# A minibinder at the FKBP-type domain of trigger factor

The starting design is a 71-residue minibinder whose three helices sit against strands and loops of the FKBP-type PPIase domain of trigger factor from Streptomyces avermitilis.

Target sequence: GDVVTLDLEAKVDGEVLEDGVAEGVSYTIGSGELLDGIDDAVKGLEAGGETTFTSELKGGSAAGKEAEVTVKVSQVAARELP

Starting design: PSVAEIMNIAARNAAGASDKQAKKIVILVFMLHGGYKNEKEKKKIERRFDIYLEKIEKYRKKKALEKLLLQ

In silico complex, binder last:
């Protein structure tokens, strides 16, 4: 899968989680490494594309709660080596 | 996943980011994988960030070498 650069923001009950915000994440689409639902949510997005989906948090102070996760794709690069 | 697996995931995902954002990415990845549940455990991860940064630098160097080999 392609490697993308993502910005992430997670909200629980409408409030942004302090630990749920990060920019410049290097994510391999299809890897399943980041969180459940992200691969389906970013499917078909182009650079500058943004989507929001729901996923359950496994850790942090809100563990076990559903988060509304917004993902913005800032760069898409094809995998170049094996 | 084990702590070592989470650390490897965090380092790969942080390799393209600034050091400031790399710290946030490490905390985010640990949260997403259940690597901490309270502030005390979170602070342990933060205190060990120098170790995580070392692993991040390995991935940064690997990526840079791969670019050179493609030229």
């Amino acid at each position: 899968g392609d490697v993308v650069t993502l910005d992430l923001e997670a909200k629980v009950d409408g409030e942004v989680l302090e630990d749920g915000v990060a920019e410049g994440v290097s994510y391999t689409i299809g890897s399943g490494e980041l969180l459940d639902g992200i691969d389906d949510a970013v499917k078909g997005l182009e650079a500058g594309g943004e989507t929001t989906f729901t996923s359950e948090l496994k850790g942090g102070s809100a563990a076990g709660k559903e988060a509304e996760v917004t993902v913005k794709v800032s760069q898409v690069a094809a995998r170049e080596l094996p | 996943p084990s702590v070592a697996e989470i650390m490897n995931i965090a380092a790969r995902n942080a390799a393209g980011a600034s050091d400031k954002q790399a710290k946030k990415i490490v905390i985010l990845v640990f949260m997403l994988h259940g690597g901490y549940k309270n502030e005390k455990e979170k602070k342990k991860i933060e205190r060990r960030f120098d170790i995580y940064l070392e692993k991040i630098e390995k991935y940064r160097k690997k990526k840079a070498l791969e670019k050179l080999l493609l030229q």

All structures and binding effects here are a computational model's estimates, presumably sensible but never measured.

On binder helix 1, N13 makes a backbone hydrogen bond with target S26, while I9 and R12 meet target E33. On helix 2, L28 rests against target L8 and G20, L32 against target L34 and L35, and M31 against target D19 and G59. Binder Y36, in the following loop, hydrogen-bonds to target D19 and G60, and K42 on helix 3 forms a salt bridge with that same aspartate.

Each mutant is made from the best design so far, called the baseline, and compared with it. Changed positions always belong to the binder.

## Helix 2 and the target's loops

The first mutant changes K to E at position 24, L to D at position 28, L to Q at position 32 and K to I at position 42. It ranks far worse. The model cannot place it reliably, so its contacts are unknown. Plausibly, polar groups suit the target's leucines poorly, and isoleucine cannot replace the salt bridge to target D19.

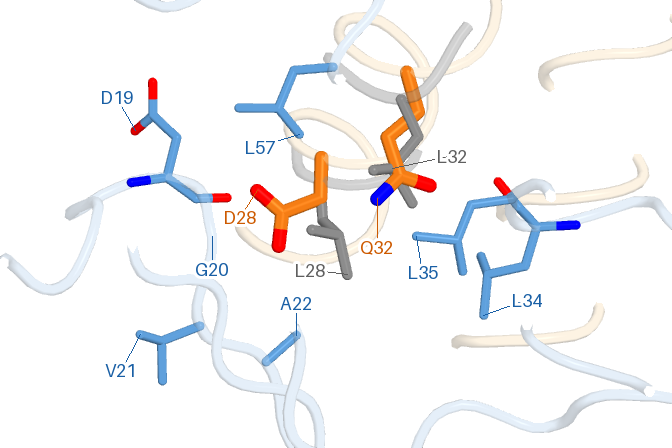
L to D at position 28 and L to Q at position 32, overlaid on the baseline pose near target G20, L34 and L35, with old side chains gray, new ones orange and target residues blue. These views use one predicted model apiece and draw its polar contacts as dashes; a bond that most other predictions lack is treated as absent in the text.

Changing M to F at position 31 and K to G at position 55 gives a predicted loss. The ring keeps methionine's contacts and adds target L17, G20, L57 and G60, but binder A17 and K37 lose their packing. Position 55 has no lasting target contact, though glycine may destabilize its helix. Wider contact does not guarantee a better design.

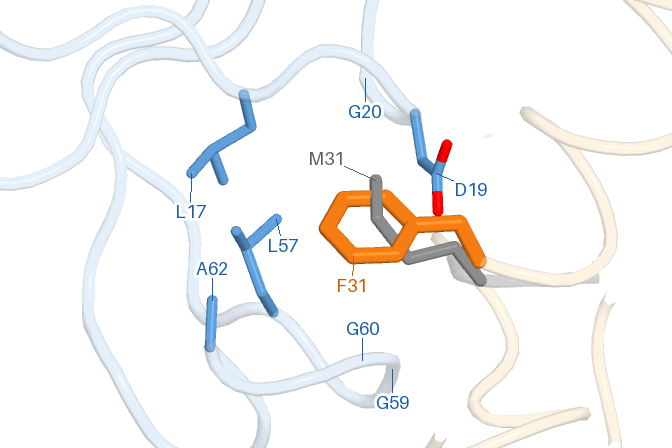
M to F at position 31, among target L17, D19, L57 and G59.

With V to I at position 29 and M to A at position 31, the mutant is a far poorer predicted binder. Isoleucine settles against target L34, which valine only grazes. Alanine keeps the backbone hydrogen bond to target G59 but gives up packing against target D19 and G59, probably the greater cost.

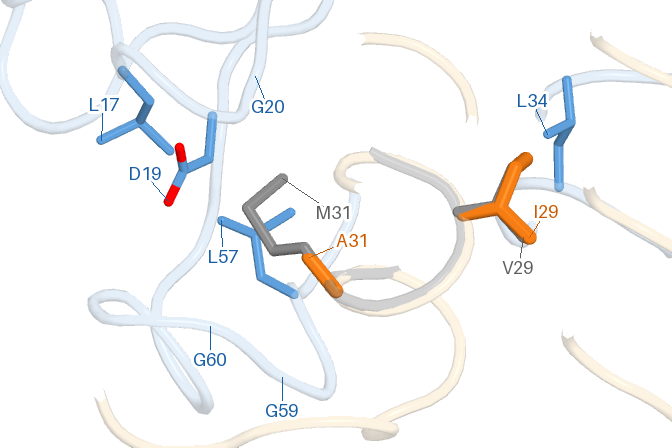
M to A at position 31 and V to I at position 29, with target D19, L34 and G59.

## The strand edge and the leucine patch

The next mutant changes N to M at position 13, K to R at position 24 and L to F at position 28, and it ranks better. Binder M13 keeps asparagine's contacts with target V25 and S26 and extends to target Y27, E33 and L34. Binder R24 hydrogen-bonds to the backbone of target V21, which lysine only brushes, and F28 adds target A22. Covering more nonpolar surface probably helps, although no single change can be credited. All three carry forward.

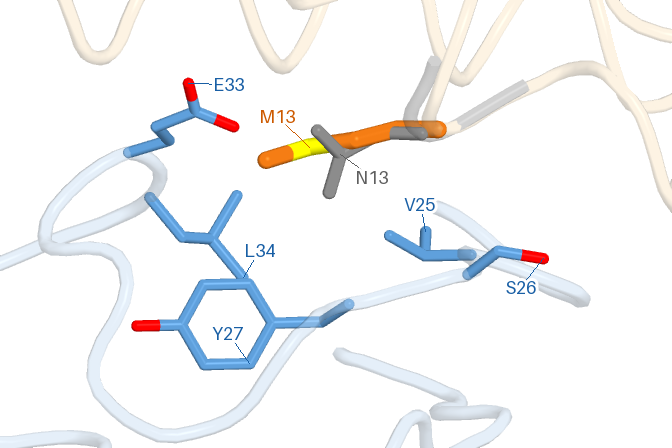
N to M at position 13, beside target V25, S26, Y27, E33 and L34.

Changing L to V at position 32, E to L at position 54 and K to L at position 67 leaves the ranking about level. Valine holds target L35 but releases L34, while binder F28 now reaches both, perhaps compensating. Positions 54 and 67 stay off the interface. The baseline is kept.

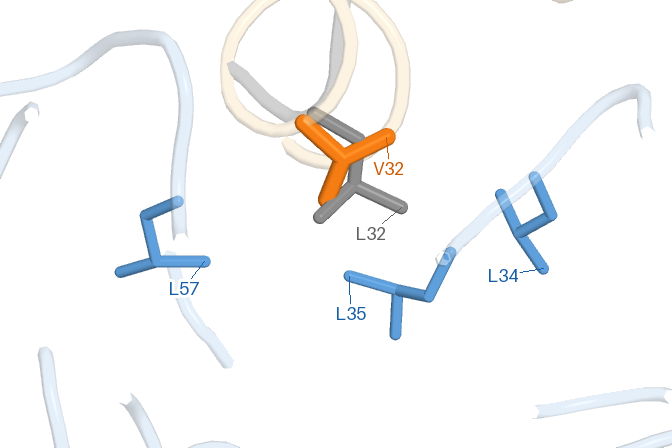
L to V at position 32, with target L34, L35 and L57.

A mutant with I to L at position 9, F to M at position 28 and K to I at position 63 ranks about the same and is not adopted. Binder L9 still meets target E33, and M28 covers target L8, G20 and A22 as the ring does. Position 63 loses only a glancing contact with target S26. An aromatic ring therefore seems optional at position 28.

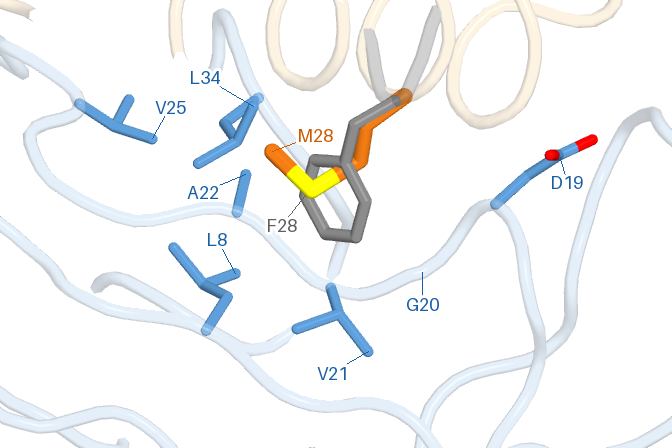
F to M at position 28, facing target L8, G20 and A22.

## The outer surface and the central contacts

Changing N to D at position 8 and K to E at position 20 brings a predicted gain. Neither position contacts the target steadily, before or after, so the contacts do not explain it. This mutant becomes the baseline.

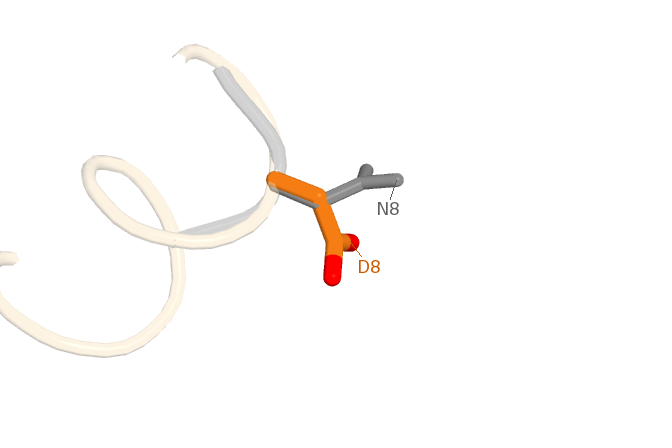
N to D at position 8, with no target residue near enough to draw.

The next changes are M to R at position 13, F to R at position 28, Y to F at position 36 and K to R at position 37. The predicted loss is large, and no dependable pose emerges. Arginine brings charge to two sites of largely nonpolar packing, and phenylalanine lacks the hydroxyl that can bond to target D19. Any of these could contribute.

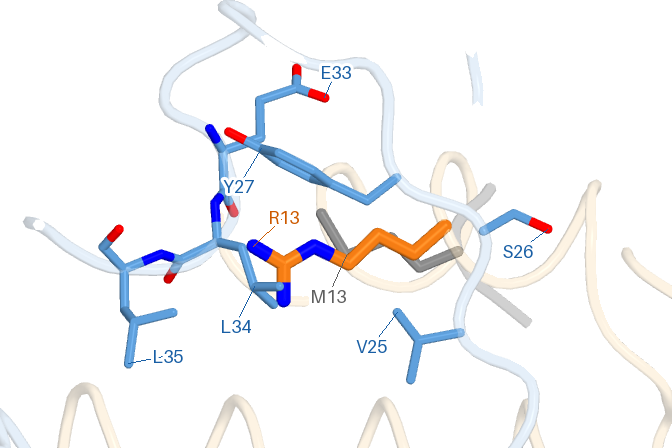
M to R at position 13, overlaid on the baseline pose near target V25, Y27, E33 and L34.

Combining V to E at position 3, L to V at position 32, K to R at position 44 and K to I at position 55 makes a better predicted binder. Again valine keeps only target L35, and binder F28 spreads onto target L34 and L35. Binder M31 also gains packing against target D19. The other changed positions make no steady contact, and the same valine appeared earlier in a neutral mutant, so the source of the gain is unclear. All four changes enter the baseline.

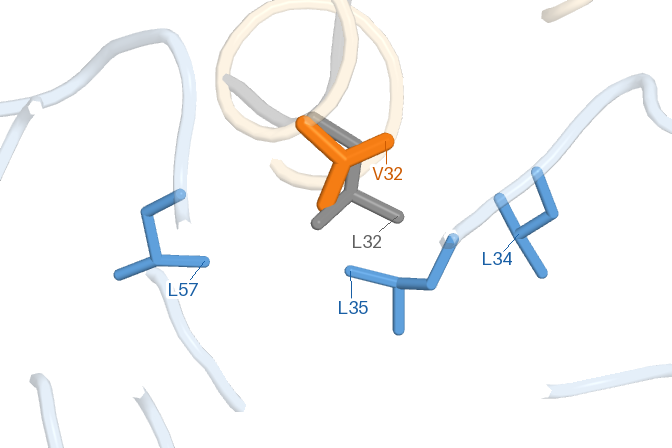
L to V at position 32, beside target L34, L35 and L57.

The mutant with I to N at position 9, R to Y at position 24 and L to V at position 70 ranks worse. In the baseline, binder R24 hydrogen-bonds to the backbones of target E18 and V21, whereas tyrosine merely skims target V21 and A22. Asparagine also loosens the contact with target E33, and either loss may matter. Binder V70 only brushes target L81.

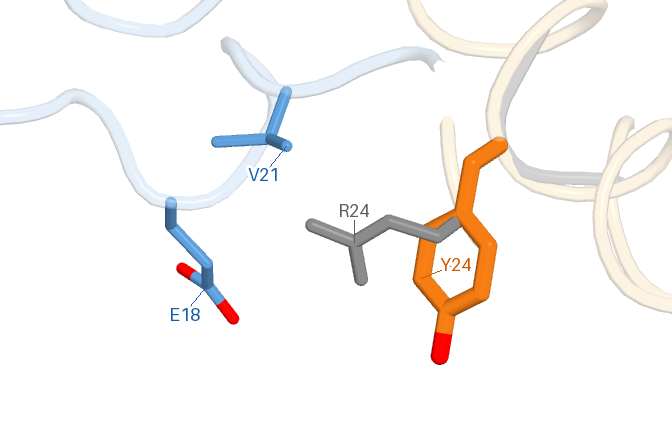
R to Y at position 24, with target E18 and V21.

Changing F to Y at position 28, V to A at position 32 and Y to R at position 36 produces a large predicted loss. Binder Y28 releases target L34 but adds target V21 and a hydrogen bond to the G20 backbone, and binder A32 touches target L34 and L35. Binder R36, however, keeps none of tyrosine's hold on target D19 and G60. That is the likeliest cause, though burying a hydroxyl at position 28 may also cost something.

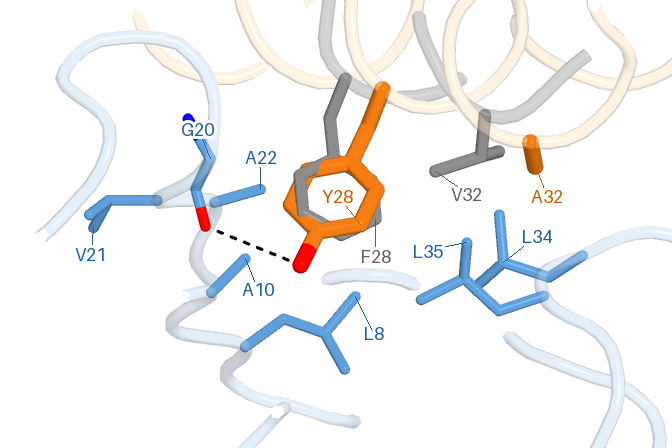
F to Y at position 28 and V to A at position 32, near target L8, G20, L34 and L35.

## Around target S26 and D19

With M to A at position 13, M to L at position 31 and I to A at position 55, the design is a poorer predicted binder. Binder A13 retains the backbone bond to target S26 but loses the packing against target V25, Y27, E33 and L34. Binder L31 reproduces methionine's contacts and position 55 stays off the target, so suspicion falls mainly on the shortened side chain at position 13.

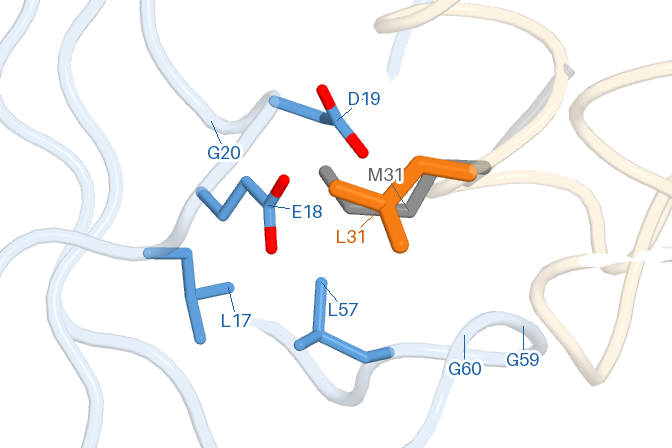
M to L at position 31, among target L17, D19, L57 and G59.

Another mutant changes M to R at position 13, N to T at position 38, K to R at position 63 and L to A at position 68. It ranks far worse. Binder R13 gains a salt bridge to target E33 and a hydrogen bond to target S31, and binder R63 bonds to target S26. Yet position 13 leaves target L34, binder F28 leaves target L34 and L35, and binder I9 leaves target E33. Positions 38 and 68 make no lasting contact. The new polar bonds apparently fail to repay the lost packing.

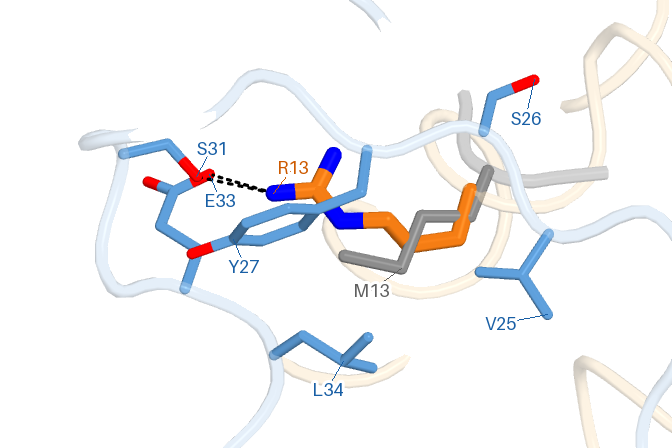
M to R at position 13, with target Y27, S31, E33 and L34.

Changing F to R at position 28 and Y to A at position 36 yields a far poorer predicted binder. Its placement is too uncertain to read contacts from. A charge facing the target's leucine patch, together with removal of the ring that holds target D19 and G60, plausibly undermines both regions.

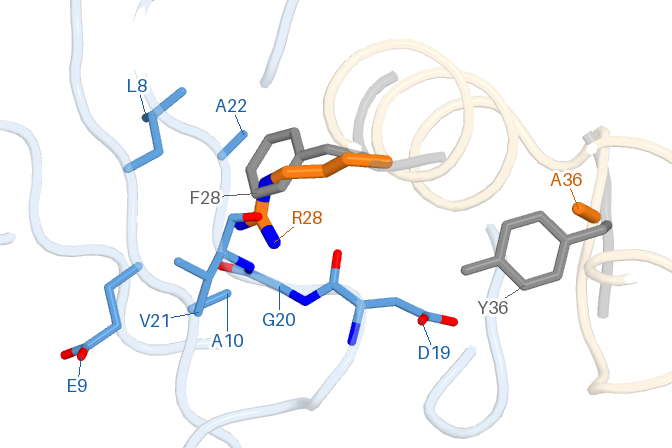
F to R at position 28 and Y to A at position 36, overlaid on the baseline pose near target L8, D19, G20 and A22.

On helix 3, changing I to E at position 55, K to A at position 58, K to R at position 63 and E to A at position 66 gives no clear predicted gain or loss. None of the old side chains contacts the target steadily, and of the new ones only R63 does, by hydrogen-bonding to target S26. These positions seem tolerant. The baseline stands.

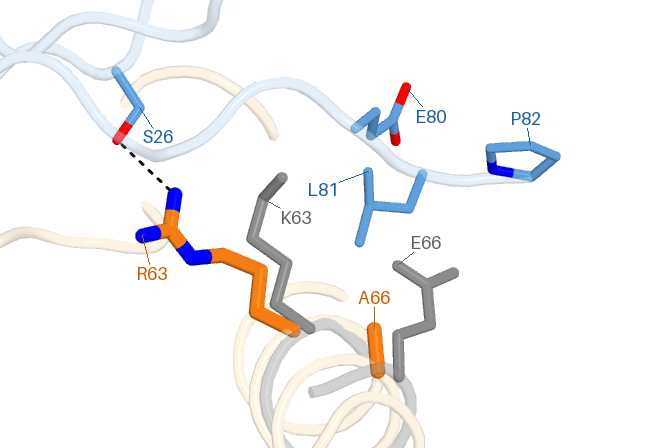
K to R at position 63 and E to A at position 66, with target S26, E80, L81 and P82.

The changes M to K at position 13, R to Y at position 24 and K to Y at position 42 bring a predicted loss. Binder K13 forms a salt bridge with target E33 but, like arginine, abandons target L34. Binder Y24 loses the backbone bonds to target E18 and V21, and binder Y42 loses the salt bridge to target D19. Extra packing by binder M31 seemingly cannot offset all this.

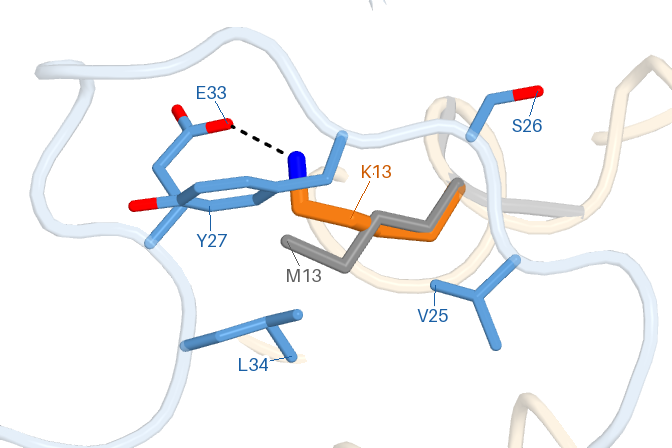
M to K at position 13, beside target V25, Y27, E33 and L34.

## The pocket at target L8

Changing F to W at position 28 and K to R at position 42 leaves the design ranking about the same. Tryptophan keeps phenylalanine's partners, adds target V21 and V69, and hydrogen-bonds to the backbone of target G20. Arginine preserves the salt bridge with target D19, while binder I9 slips from target E33. The pocket appears to accept a larger ring without evident benefit, and the baseline is unchanged.

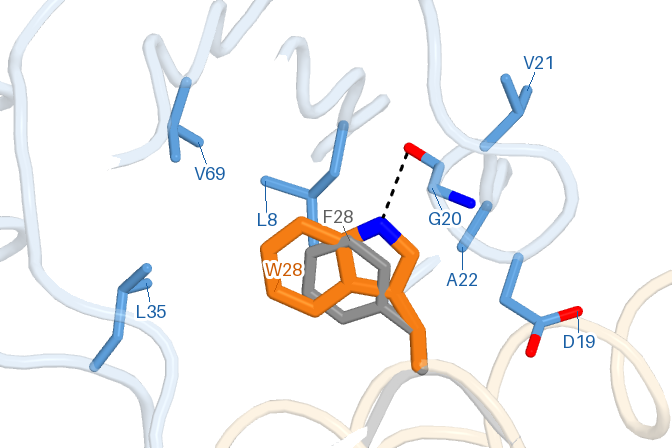
F to W at position 28, among target L8, G20, V21, L35 and V69.

A mutant with M to L at position 13, A to M at position 17 and F to G at position 28 ranks far worse. The model finds no trustworthy pose. Glycine would leave the pocket at target L8 empty and could weaken helix 2. The other changes may contribute, including the added bulk where binder A17 grazes target E23 and G24.

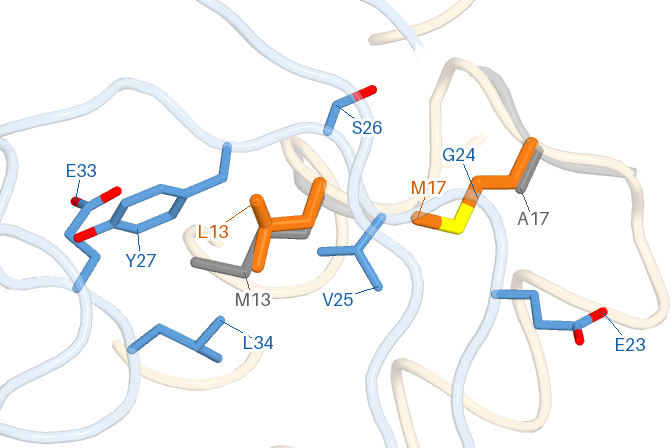
M to L at position 13 and A to M at position 17, overlaid on the baseline pose near target E23, G24, V25 and Y27.

## The interface as a whole

The best design is the baseline set by the mutant at positions 3, 32, 44 and 55. It ranks far better than the start and has a confidently predicted interface. Its accumulated new residues are E3, D8, M13, E20, R24, F28, V32, R44 and I55.

Final design: PSEAEIMDIAARMAAGASDEQAKRIVIFVFMVHGGYKNEKEKKRIERRFDIYLEIIEKYRKKKALEKLLLQ

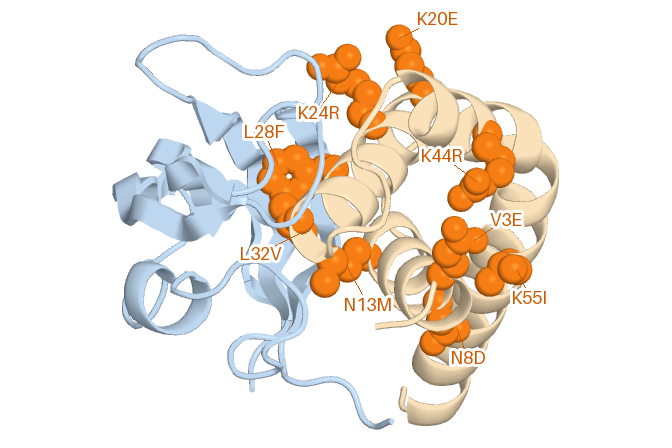
The final complex, with the target pale blue, the binder pale orange and side chains that differ from the start as orange spheres.

The predictions favor a nonpolar center edged by polar bonds. Binder position 28 wants a large hydrophobic side chain against the target's leucine patch: phenylalanine, with methionine and tryptophan apparently tolerated. Beside it, position 32 accepts valine or leucine. Position 13 does best with methionine, which is long, uncharged and reaches target L34 while its backbone pairs with target S26. Methionine also remains the favored choice at position 31.

Around this center, the predictions favor binder R24 for the backbones of target E18 and V21, binder Y36 and a positive residue at position 42 for target D19, and retaining binder I9, R12 and H33 at target E33. They disfavor charge or glycine at position 28, alanine or positive charge at position 13, alanine at position 31, tyrosine at position 24 and replacement of Y36. These preferences are inferred from changes made in groups, but together they argue against giving up central packing to gain a polar bond.